# Binding an acidic strand and its loops: a nanobody against a DUF302 protein

How does a binder grip a surface made largely of carboxylates and exposed backbone? Water already satisfies these groups, so a protein that covers them has to offer suitable partners in return. That is the problem posed by this site on a DUF302 domain-containing protein from Pseudomonadota.

Target sequence: MQRFLTILTAFLFLSGAAQALEPREGWVIHDTDKGFDALVEAVREAVKTAPIAIVTQASASDGARGQGITIPGNRIFGLYRNDYARRMLAASVAAGIEAPIRLYVTEDSDGTATLSYKTPTAVFTPYFDEGGDDLRALASELDDVFKTVAETAIAE

Starting nanobody sequence: QVQLQESGGGLVQAGGSLTLSCAVSGLTFSTRRMGWFRQAPGKEREFVAAIKRSGVYTYYTDSVKGRFTISRDNAKNTVFLQMNSLKPEDTAVYYCAATGIITSNDPSSARGYDYWGQGTQVTVSS

A model of the two together, with the target as the first chain:
Amino acid sequence: MQRFLTILTAFLFLSGAAQALEPREGWVIHDTDKGFDALVEAVREAVKTAPIAIVTQASASDGARGQGITIPGNRIFGLYRNDYARRMLAASVAAGIEAPIRLYVTEDSDGTATLSYKTPTAVFTPYFDEGGDDLRALASELDDVFKTVAETAIAE
Amino acid sequence: QVQLQESGGGLVQAGGSLTLSCAVSGLTFSTRRMGWFRQAPGKEREFVAAIKRSGVYTYYTDSVKGRFTISRDNAKNTVFLQMNSLKPEDTAVYYCAATGIITSNDPSSARGYDYWGQGTQVTVSS
Repeated sequence: MQRFLTILTAFLFLSGAAQALEPREGWVIHDTDKGFDALVEAVREAVKTAPIAIVTQASASDGARGQGITIPGNRIFGLYRNDYARRMLAASVAAGIEAPIRLYVTEDSDGTATLSYKTPTAVFTPYFDEGGDDLRALASELDDVFKTVAETAIAE
Repeated sequence: QVQLQESGGGLVQAGGSLTLSCAVSGLTFSTRRMGWFRQAPGKEREFVAAIKRSGVYTYYTDSVKGRFTISRDNAKNTVFLQMNSLKPEDTAVYYCAATGIITSNDPSSARGYDYWGQGTQVTVSS
């Protein structure tokens, strides 16, 4: 029994690092009671209230399913609005590589799903020296937009 | 100001029952995962139970499964821990915890809880 527990401990150490969304500097992480598909649809509805557009999406789990492989649900949404983009580019052309800023939906082992994102302030921090107070102000405004979308999506 | 206030602790005989309550103010309770942790003298704080915002999804450490039940009343901003079939090993200070803005998708990780109560003592005698 002790030798089995020792082997299991080593295995869990390697697996644990790969499976959790632990707290991270600059991230917002919301575990929800929604299933993966329900949370994805809640994000689609939530962006209408901001408003802000979804302009990119990617789903590793949809891609895997198309190849006959099942993995936990996984989807990113790139959020965009042209007036925000123009303010960003006026402050820092380099910051443009970070747009569109993404929301992330992941399926948990218990069948519920998590909504997470790096805050716009965290995303733009490397560019603040270049973009100055104009970029800081935009980042702060976008923090509120992302917070509103996220809180709307996770609401019951 | 966020406050978590535990109550319902005390002295109880082995095999007995207690109900812990945690009243929460200063945050939007209905959006938070709530947890119970405990700390016995000379031991690290350990996870006991957690409950997600709807009250449907609950999680327990193995040693309390089948004996403890976590529940919540979102209208009263209160989370509960019903403790049945108590054992001397359950003796500890019990802490209520709530998630903040930055959390974890692991309900048992103390790192995912930003707000903590003062604790309530539970003592189980033989």

Residues are numbered sequentially along each chain, not by an antibody scheme. All structures and effects on binding here are computed by a model rather than measured.

At the start, the nanobody's CDR1 and CDR2 loops face the target's Asp31, Asp33 and Asp110. CDR3 lies against the target loop from Leu21 to Pro23 and the strand carrying Val28 and Ile29. Each candidate is made by mutating the best nanobody so far, called the reference, and is compared with it.

## 1. S54K, T103Q and S109N

The combination of S54K in CDR2 with T103Q and S109N in CDR3 is predicted to be deleterious. In the reference, Ser54 hydrogen-bonds to target Asp33, Thr103 rests against target Ile29, and Ser109 hydrogen-bonds to target Glu22. Each replacement is longer and may not fit these close contacts. The candidate has no reliable bound structure, however, and no single mutation can be blamed. The starting design remains the reference.

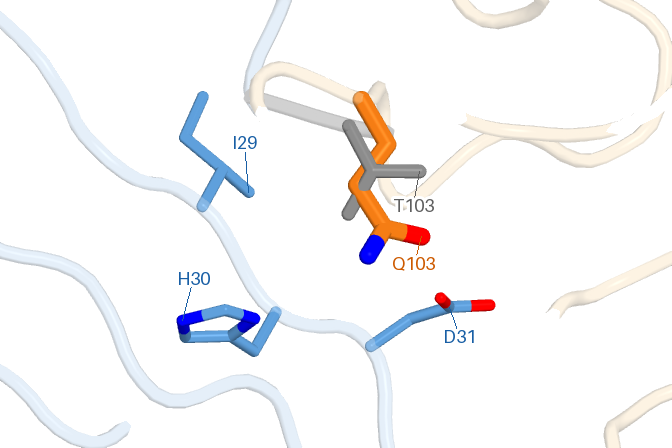
T103Q beside target Ile29, His30 and Asp31, with the old side chain in gray, the new one in orange and target residues in blue. Dashes in these pictures mark polar contacts in a single prediction; some don't hold up in repeat predictions, and the text doesn't count them.

## 2. Y57F, I102T and S109L

With Y57F in CDR2 and I102T and S109L in CDR3, the candidate outperforms the reference in silico by a wide margin. Phe57 lacks the tyrosine hydroxyl but still lies against target Asp33 and Thr112. Leu109 replaces a hydrogen bond to target Glu22 with simple packing.

Where Ile102 touched target Pro23, Thr102 hydrogen-bonds to the target backbone at Trp27 and Ile29. Its neighbour Thr103 gains a backbone-to-backbone bond with Ile29, and binder Asp106 no longer sits near the like charge of Glu22. Better pairing with the target strand is a plausible explanation, although the mutations are not tested separately. All three pass into the new reference.

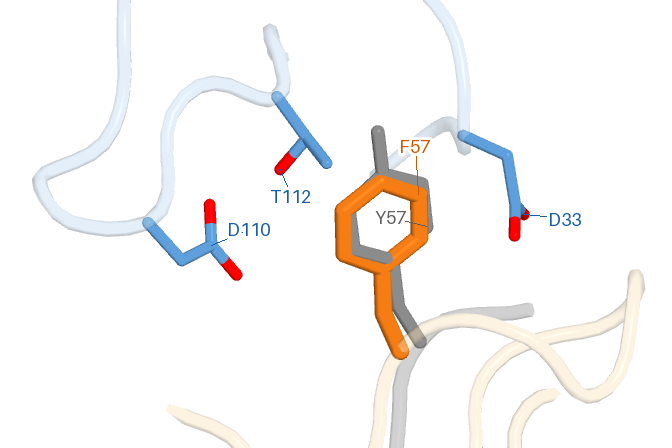
Y57F with target Asp33, Asp110 and Thr112.

## 3. S104V

S104V, in CDR3, is predicted to destabilize the complex. Ser104 hydrogen-bonds to the backbone of target Leu21 and touches Pro23, whereas valine only packs against Glu22 and Pro23. Nearby, binder Asn105 loses its backbone pairing with Leu21, and binder Leu109 loses contact with Glu22. A bulkier side chain may therefore push this stretch of CDR3 out of position. Ser104 is kept.

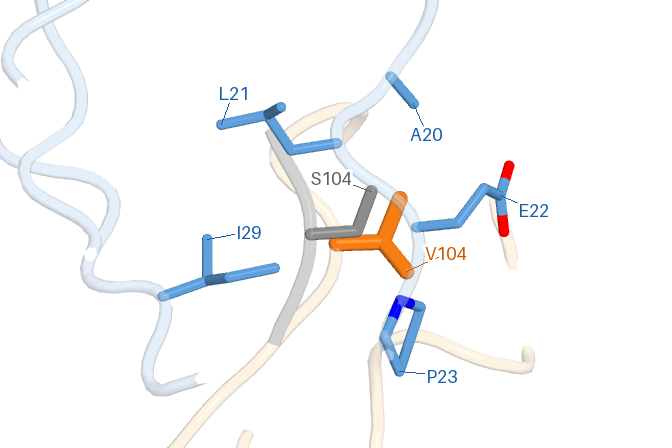
S104V among target Ala20, Leu21, Glu22, Pro23 and Ile29.

## 4. L109G

L109G, also in CDR3, is predicted to be beneficial. Leu109 leans on target Glu22, while glycine makes no lasting contact. Elsewhere, the backbone of binder Ile101 gains a hydrogen bond to target His30. Against that, binder Ser104 loses its bond to target Leu21, and binder Asp106 again approaches Glu22.

These mixed changes do not clearly explain the gain. Perhaps glycine's conformational freedom lets the loop settle along the target strand. The reference now carries Phe57, Thr102 and Gly109.

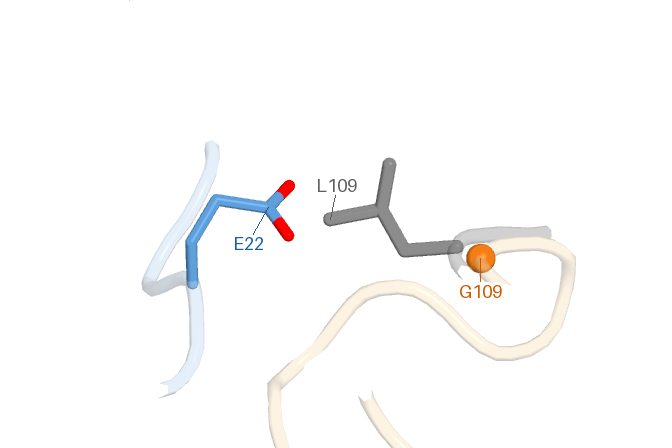
L109G next to target Glu22.

## 5. F57L, Y59A and S104R

Together, F57L and Y59A in CDR2 and S104R in CDR3 are predicted to be severely damaging. They remove the Phe57 ring from target Asp33 and Thr112, and the Tyr59 ring and hydroxyl from target Asp110. They also put a long cation where serine fits against target Glu22 and Pro23. The candidate cannot be placed with confidence, so its own contacts are unknown. It is set aside.

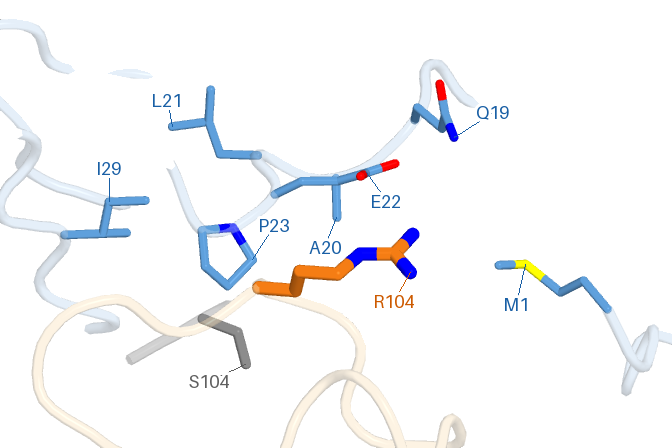
S104R with target Met1, Gln19 through Pro23, and Ile29.

## 6. F57T

F57T alone greatly underperforms in silico. The phenyl ring covers target Asp33 and Thr112, whereas Thr57 hydrogen-bonds to Asp33 through both side chain and backbone. Binder Ser54 picks up contact with target Glu156, but the bond from binder Ile101 to target His30 disappears. The broad face of a ring seems to be worth more here than added hydrogen bonds, which must compete with water. Phe57 stays.

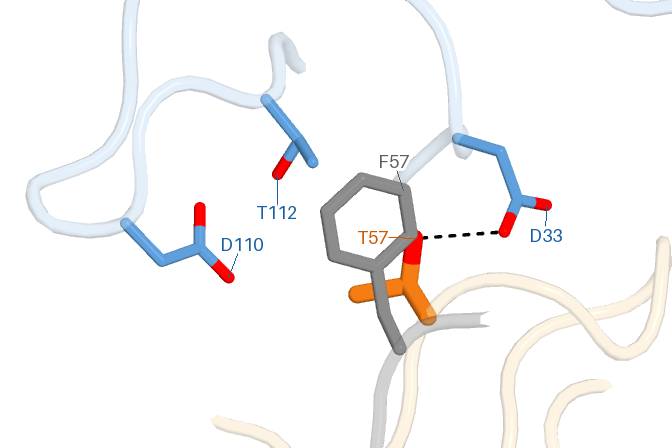
F57T beside target Asp33, Asp110 and Thr112.

## 7. R33S, S104T and G112P

Combining R33S in CDR1 with S104T and G112P in CDR3 is predicted to destabilize the complex strongly. Serine cannot replace the salt bridge from Arg33 to target Asp31. Thr104 adds a branch beside target Glu22 and Pro23, and proline restricts the backbone where Gly112 only grazes Pro23. Any of these could matter, and no dependable structure emerges to distinguish them. The reference is unchanged.

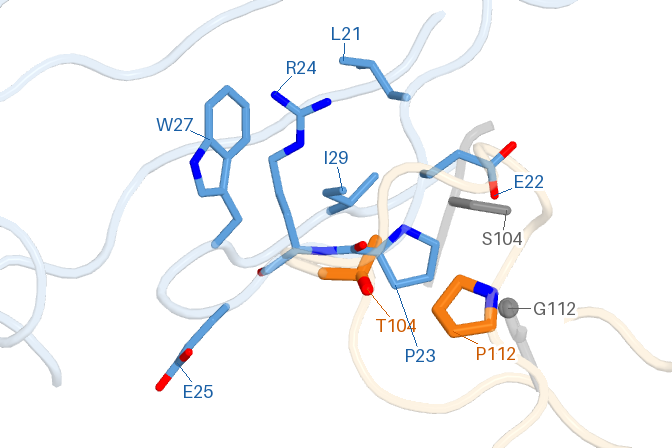
S104T and G112P, overlaid on the reference pose, with target Leu21 through Glu25, Trp27 and Ile29.

## 8. G55P

The CDR2 mutation G55P is predicted to be highly deleterious. Gly55 only brushes target Asp33, and proline has no steady contact, so the informative changes are in the neighbours. Binder Ser54 loses its side-chain hydrogen bond to Asp33, and binder Arg53 exchanges its bond to the target backbone at Asp31 for one at Ile154. Proline probably distorts the turn that aims these residues. Gly55 is retained.

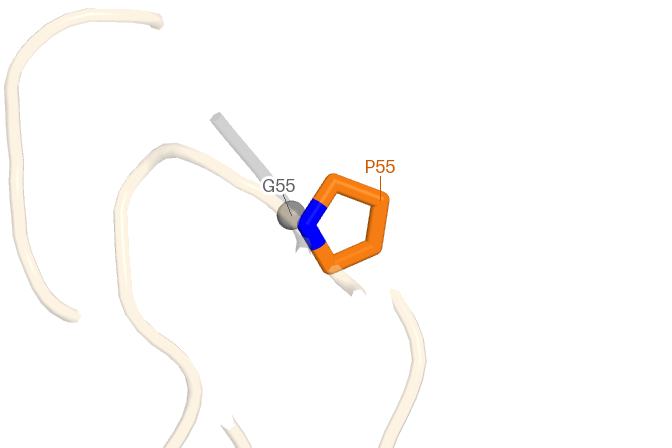
G55P, with no target residue close enough to be drawn.

## 9. S54F, T102I and R111I

A candidate bearing S54F in CDR2 and T102I and R111I in CDR3 underperforms badly in silico. In the reference, these side chains hydrogen-bond to the target: Ser54 to Asp33, Thr102 to the Ile29 backbone, and Arg111 to the Pro23 backbone. Hydrophobic replacements cannot do this and might bury polar groups without partners. That remains an inference, since the binding mode is uncertain. None is carried forward.

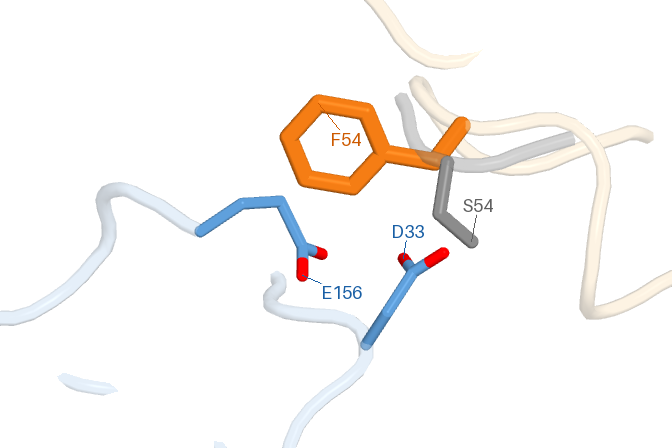
S54F near target Asp33 and Glu156.

## 10. T103V

T103V, in CDR3, is predicted to be very damaging. Valine has nearly the shape of threonine, with a methyl in place of the hydroxyl. Yet the backbone pairing with target Ile29 gives way to packing alone, and binder Ile101 loses its bond to target His30.

Binder Thr102 shifts from target Val28 toward Pro23 and Trp27, binder Ser104 gains a bond to target Glu22, and binder Lys52 loses contact with target Asp33. The hydroxyl may help hold CDR3 in the shape that pairs with the strand. The reference keeps Thr103.

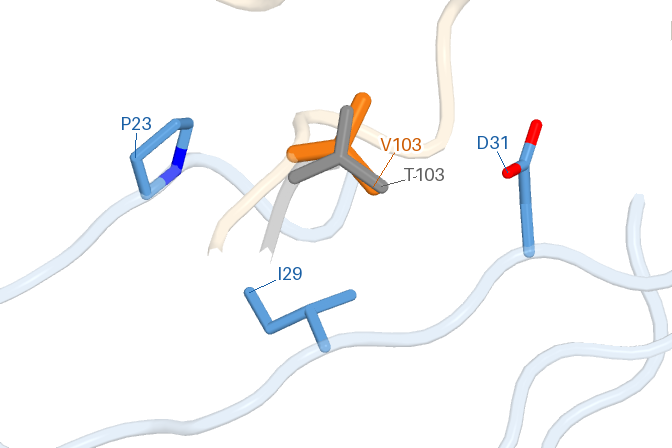
T103V with target Pro23, Ile29 and Asp31.

## 11. R111M

R111M, in CDR3, is predicted to be neutral. Arginine lies against target Pro23 and hydrogen-bonds to its backbone, while methionine preserves only the packing. This suggests that a long, flexible side chain suffices, and that the charge and hydrogen bond add little. With no clear gain, Arg111 stays in the reference.

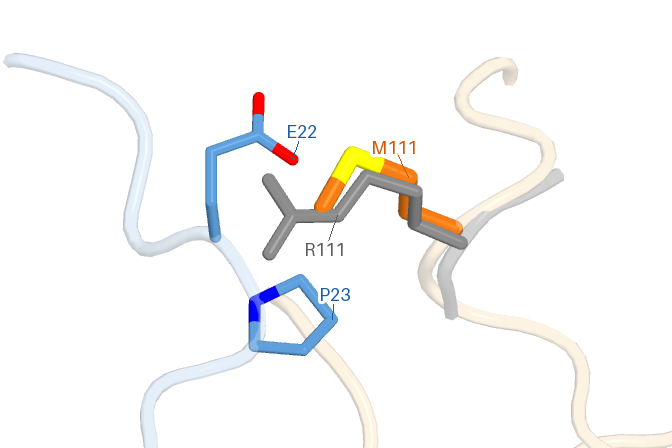
R111M beside target Glu22 and Pro23.

## 12. K52T, Y59K and N105L

K52T and Y59K in CDR2, joined by N105L in CDR3, are predicted to be strongly deleterious. Lys52 forms salt bridges with target Asp31 and Asp110 and hydrogen-bonds to Thr112 and the Thr32 backbone. Threonine has neither its reach nor its charge. The candidate also gives up the tyrosine that meets target Asp110 and the amide that bonds to target Asp108. No trustworthy pose is available to separate these effects, and all three mutations are dropped.

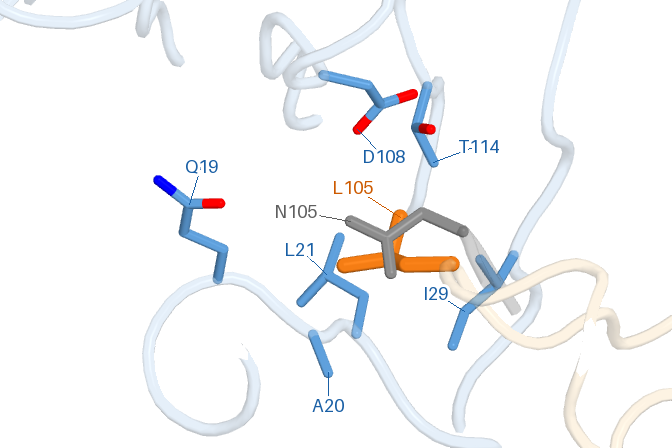
N105L, overlaid on the reference pose, with target Gln19, Ala20, Leu21, Ile29, Asp108 and Thr114.

## 13. R53Q, S54G and Y59Q

The CDR2 mutations R53Q, S54G and Y59Q are predicted to destabilize the complex greatly. Arg53 bonds to the backbone of target Asp31 and touches Glu156, while Ser54 and Tyr59 offer hydroxyls to target Asp33 and Asp110. Removing a positive charge and these donors plausibly weakens the match to the acidic surface, though the new contacts cannot be assigned. The reference stands.

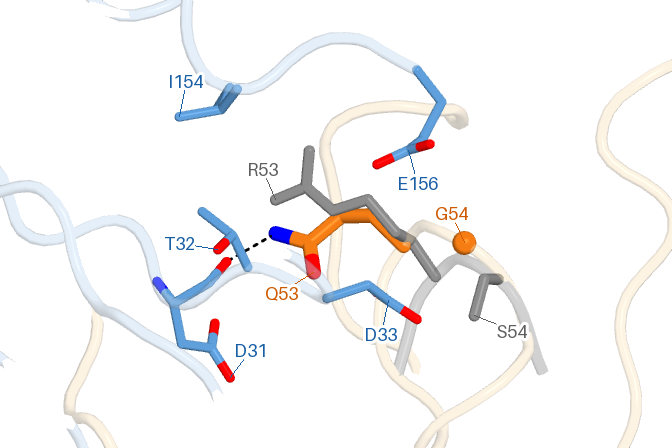
R53Q and S54G with target Asp31, Thr32, Asp33, Ile154 and Glu156.

## 14. K52R, Y59V and T103A

With K52R and Y59V in CDR2 and T103A in CDR3, the design heavily underperforms in silico. Arginine keeps the charge of Lys52, but its broad tip may not fit between target Asp31 and Asp110. Valine cannot reproduce the Tyr59 hydrogen bond to Asp110, and alanine removes the hydroxyl of the residue paired with target Ile29. The bound arrangement is unresolved, leaving the cause open. The candidate is not kept.

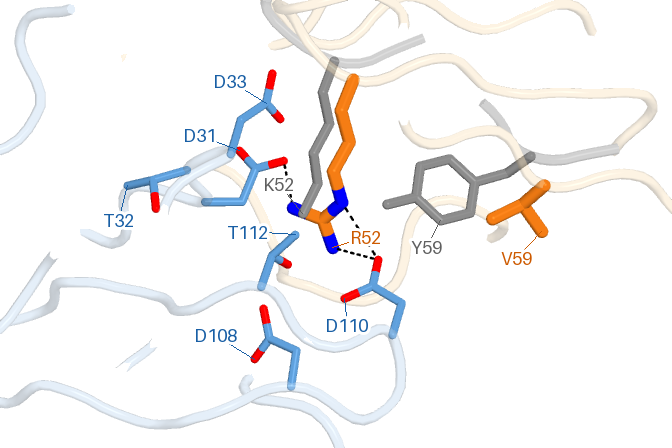
K52R and Y59V facing target Asp31, Thr32, Asp33, Asp108, Asp110 and Thr112.

## 15. R33Y, R53T and T103L

R33Y, R53T and T103L, one in each CDR, are together predicted to be severely damaging. Both arginines engage target Asp31, through its carboxylate and its backbone respectively, and both replacements are uncharged. Leu103 might disturb pairing with target Ile29 as valine does, but there is no convincing pose to confirm this. The reference is retained.

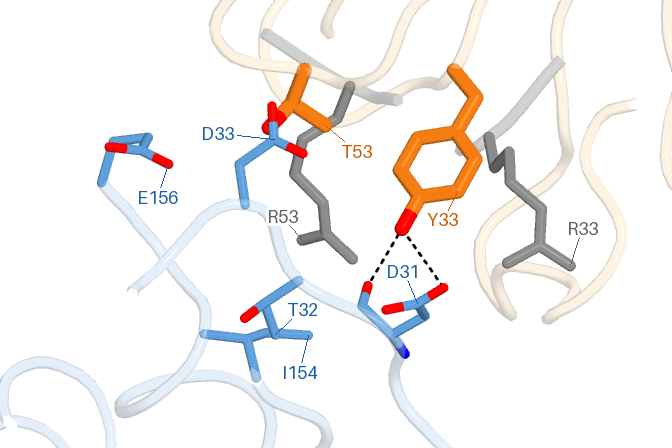
R53T and R33Y near target Asp31, Thr32, Asp33, Ile154 and Glu156.

## 16. F57M, Y59R and G112N

Introducing F57M and Y59R in CDR2 with G112N in CDR3 is predicted to be highly deleterious. Flexible chains replace the rings that lie on target Asp33, Thr112 and Asp110, and asparagine adds bulk near target Pro23. Arginine might be expected to suit Asp110, but any such attraction does not rescue this combination, which yields no well-defined complex. None of the mutations is adopted.

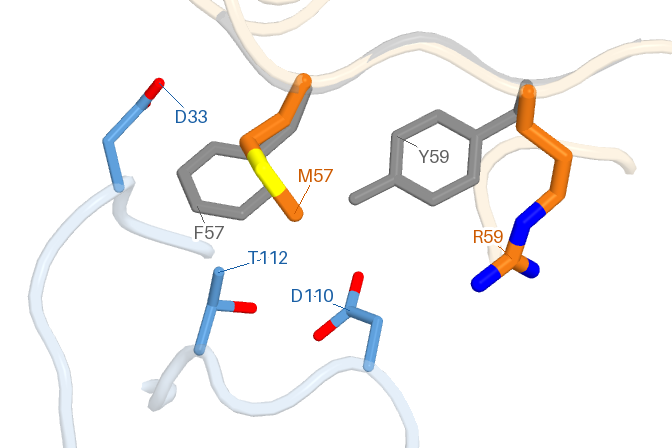
F57M and Y59R, overlaid on the reference pose, with target Asp33, Asp110 and Thr112.

## 17. Y59K, T103K and D106G

Y59K in CDR2, with T103K and D106G in CDR3, is predicted to destabilize the complex severely. On charge alone this is surprising, because the mutations add lysines and remove an aspartate close to target Glu22. However, they also replace the residues that hydrogen-bond to target Asp110 and Ile29. Local fit may outweigh net charge, although the candidate's placement is too uncertain to show how. The reference does not change.

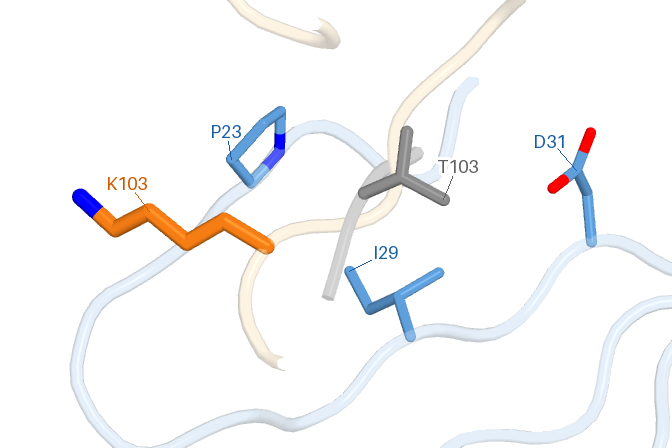
T103K, overlaid on the reference pose, with target Pro23, Ile29 and Asp31.

## 18. N105V

The CDR3 mutation N105V underperforms in silico by a large margin. Valine preserves the packing against target Ala20, Leu21, Asp108 and Thr114, along with the backbone pairing to Leu21. It loses the amide's hydrogen bonds to Asp108 and to the backbone of Gln19 and Leu21. New contacts from binder Thr103 to target Asp31 and from binder Ser104 to target Glu22 do not compensate. This niche appears to need polar partners as well as filling, and Asn105 is kept.

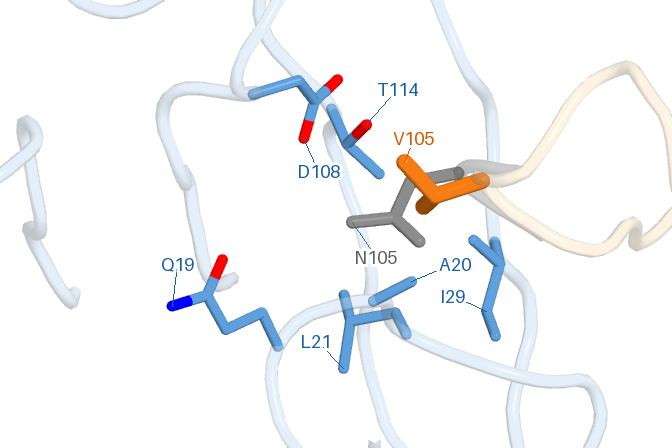
N105V among target Gln19, Ala20, Leu21, Ile29, Asp108 and Thr114.

## What the target wants from a binder

The best design is candidate 4, which differs from the start by Y57F, I102T and S109G. It far outperforms the starting nanobody in silico, and its interface is predicted with moderate confidence.

Final sequence: QVQLQESGGGLVQAGGSLTLSCAVSGLTFSTRRMGWFRQAPGKEREFVAAIKRSGVFTYYTDSVKGRFTISRDNAKNTVFLQMNSLKPEDTAVYYCAATGITTSNDPSGARGYDYWGQGTQVTVSS

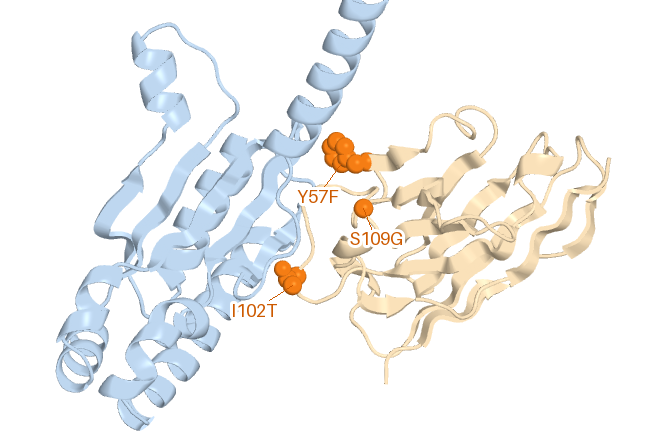
The whole final complex, with the target in pale blue, the binder in pale orange and side chains that differ from the start as orange spheres.

Along the target strand, the predictions favor a CDR3 that hydrogen-bonds to Ile29 and His30 through binder residues 101 to 103. Single mutations support threonine at 103, a small serine at 104, and the Asn105 amide facing target Asp108 and the nearby backbone. Thr102 is favored only as part of a combination. Glycine is preferred to leucine at 109, and position 111 tolerates methionine.

Over the acidic patch, the predictions favor an aromatic ring at binder position 57 and glycine rather than proline at 55. They are also consistent with keeping the cations Arg33, Lys52 and Arg53 and the hydroxyls of Ser54 and Tyr59, although these are changed only in groups.

The models argue against replacing well-placed polar groups with hydrophobic ones of similar size, stiffening the CDR2 turn, or adding positive charge at the expense of existing contacts.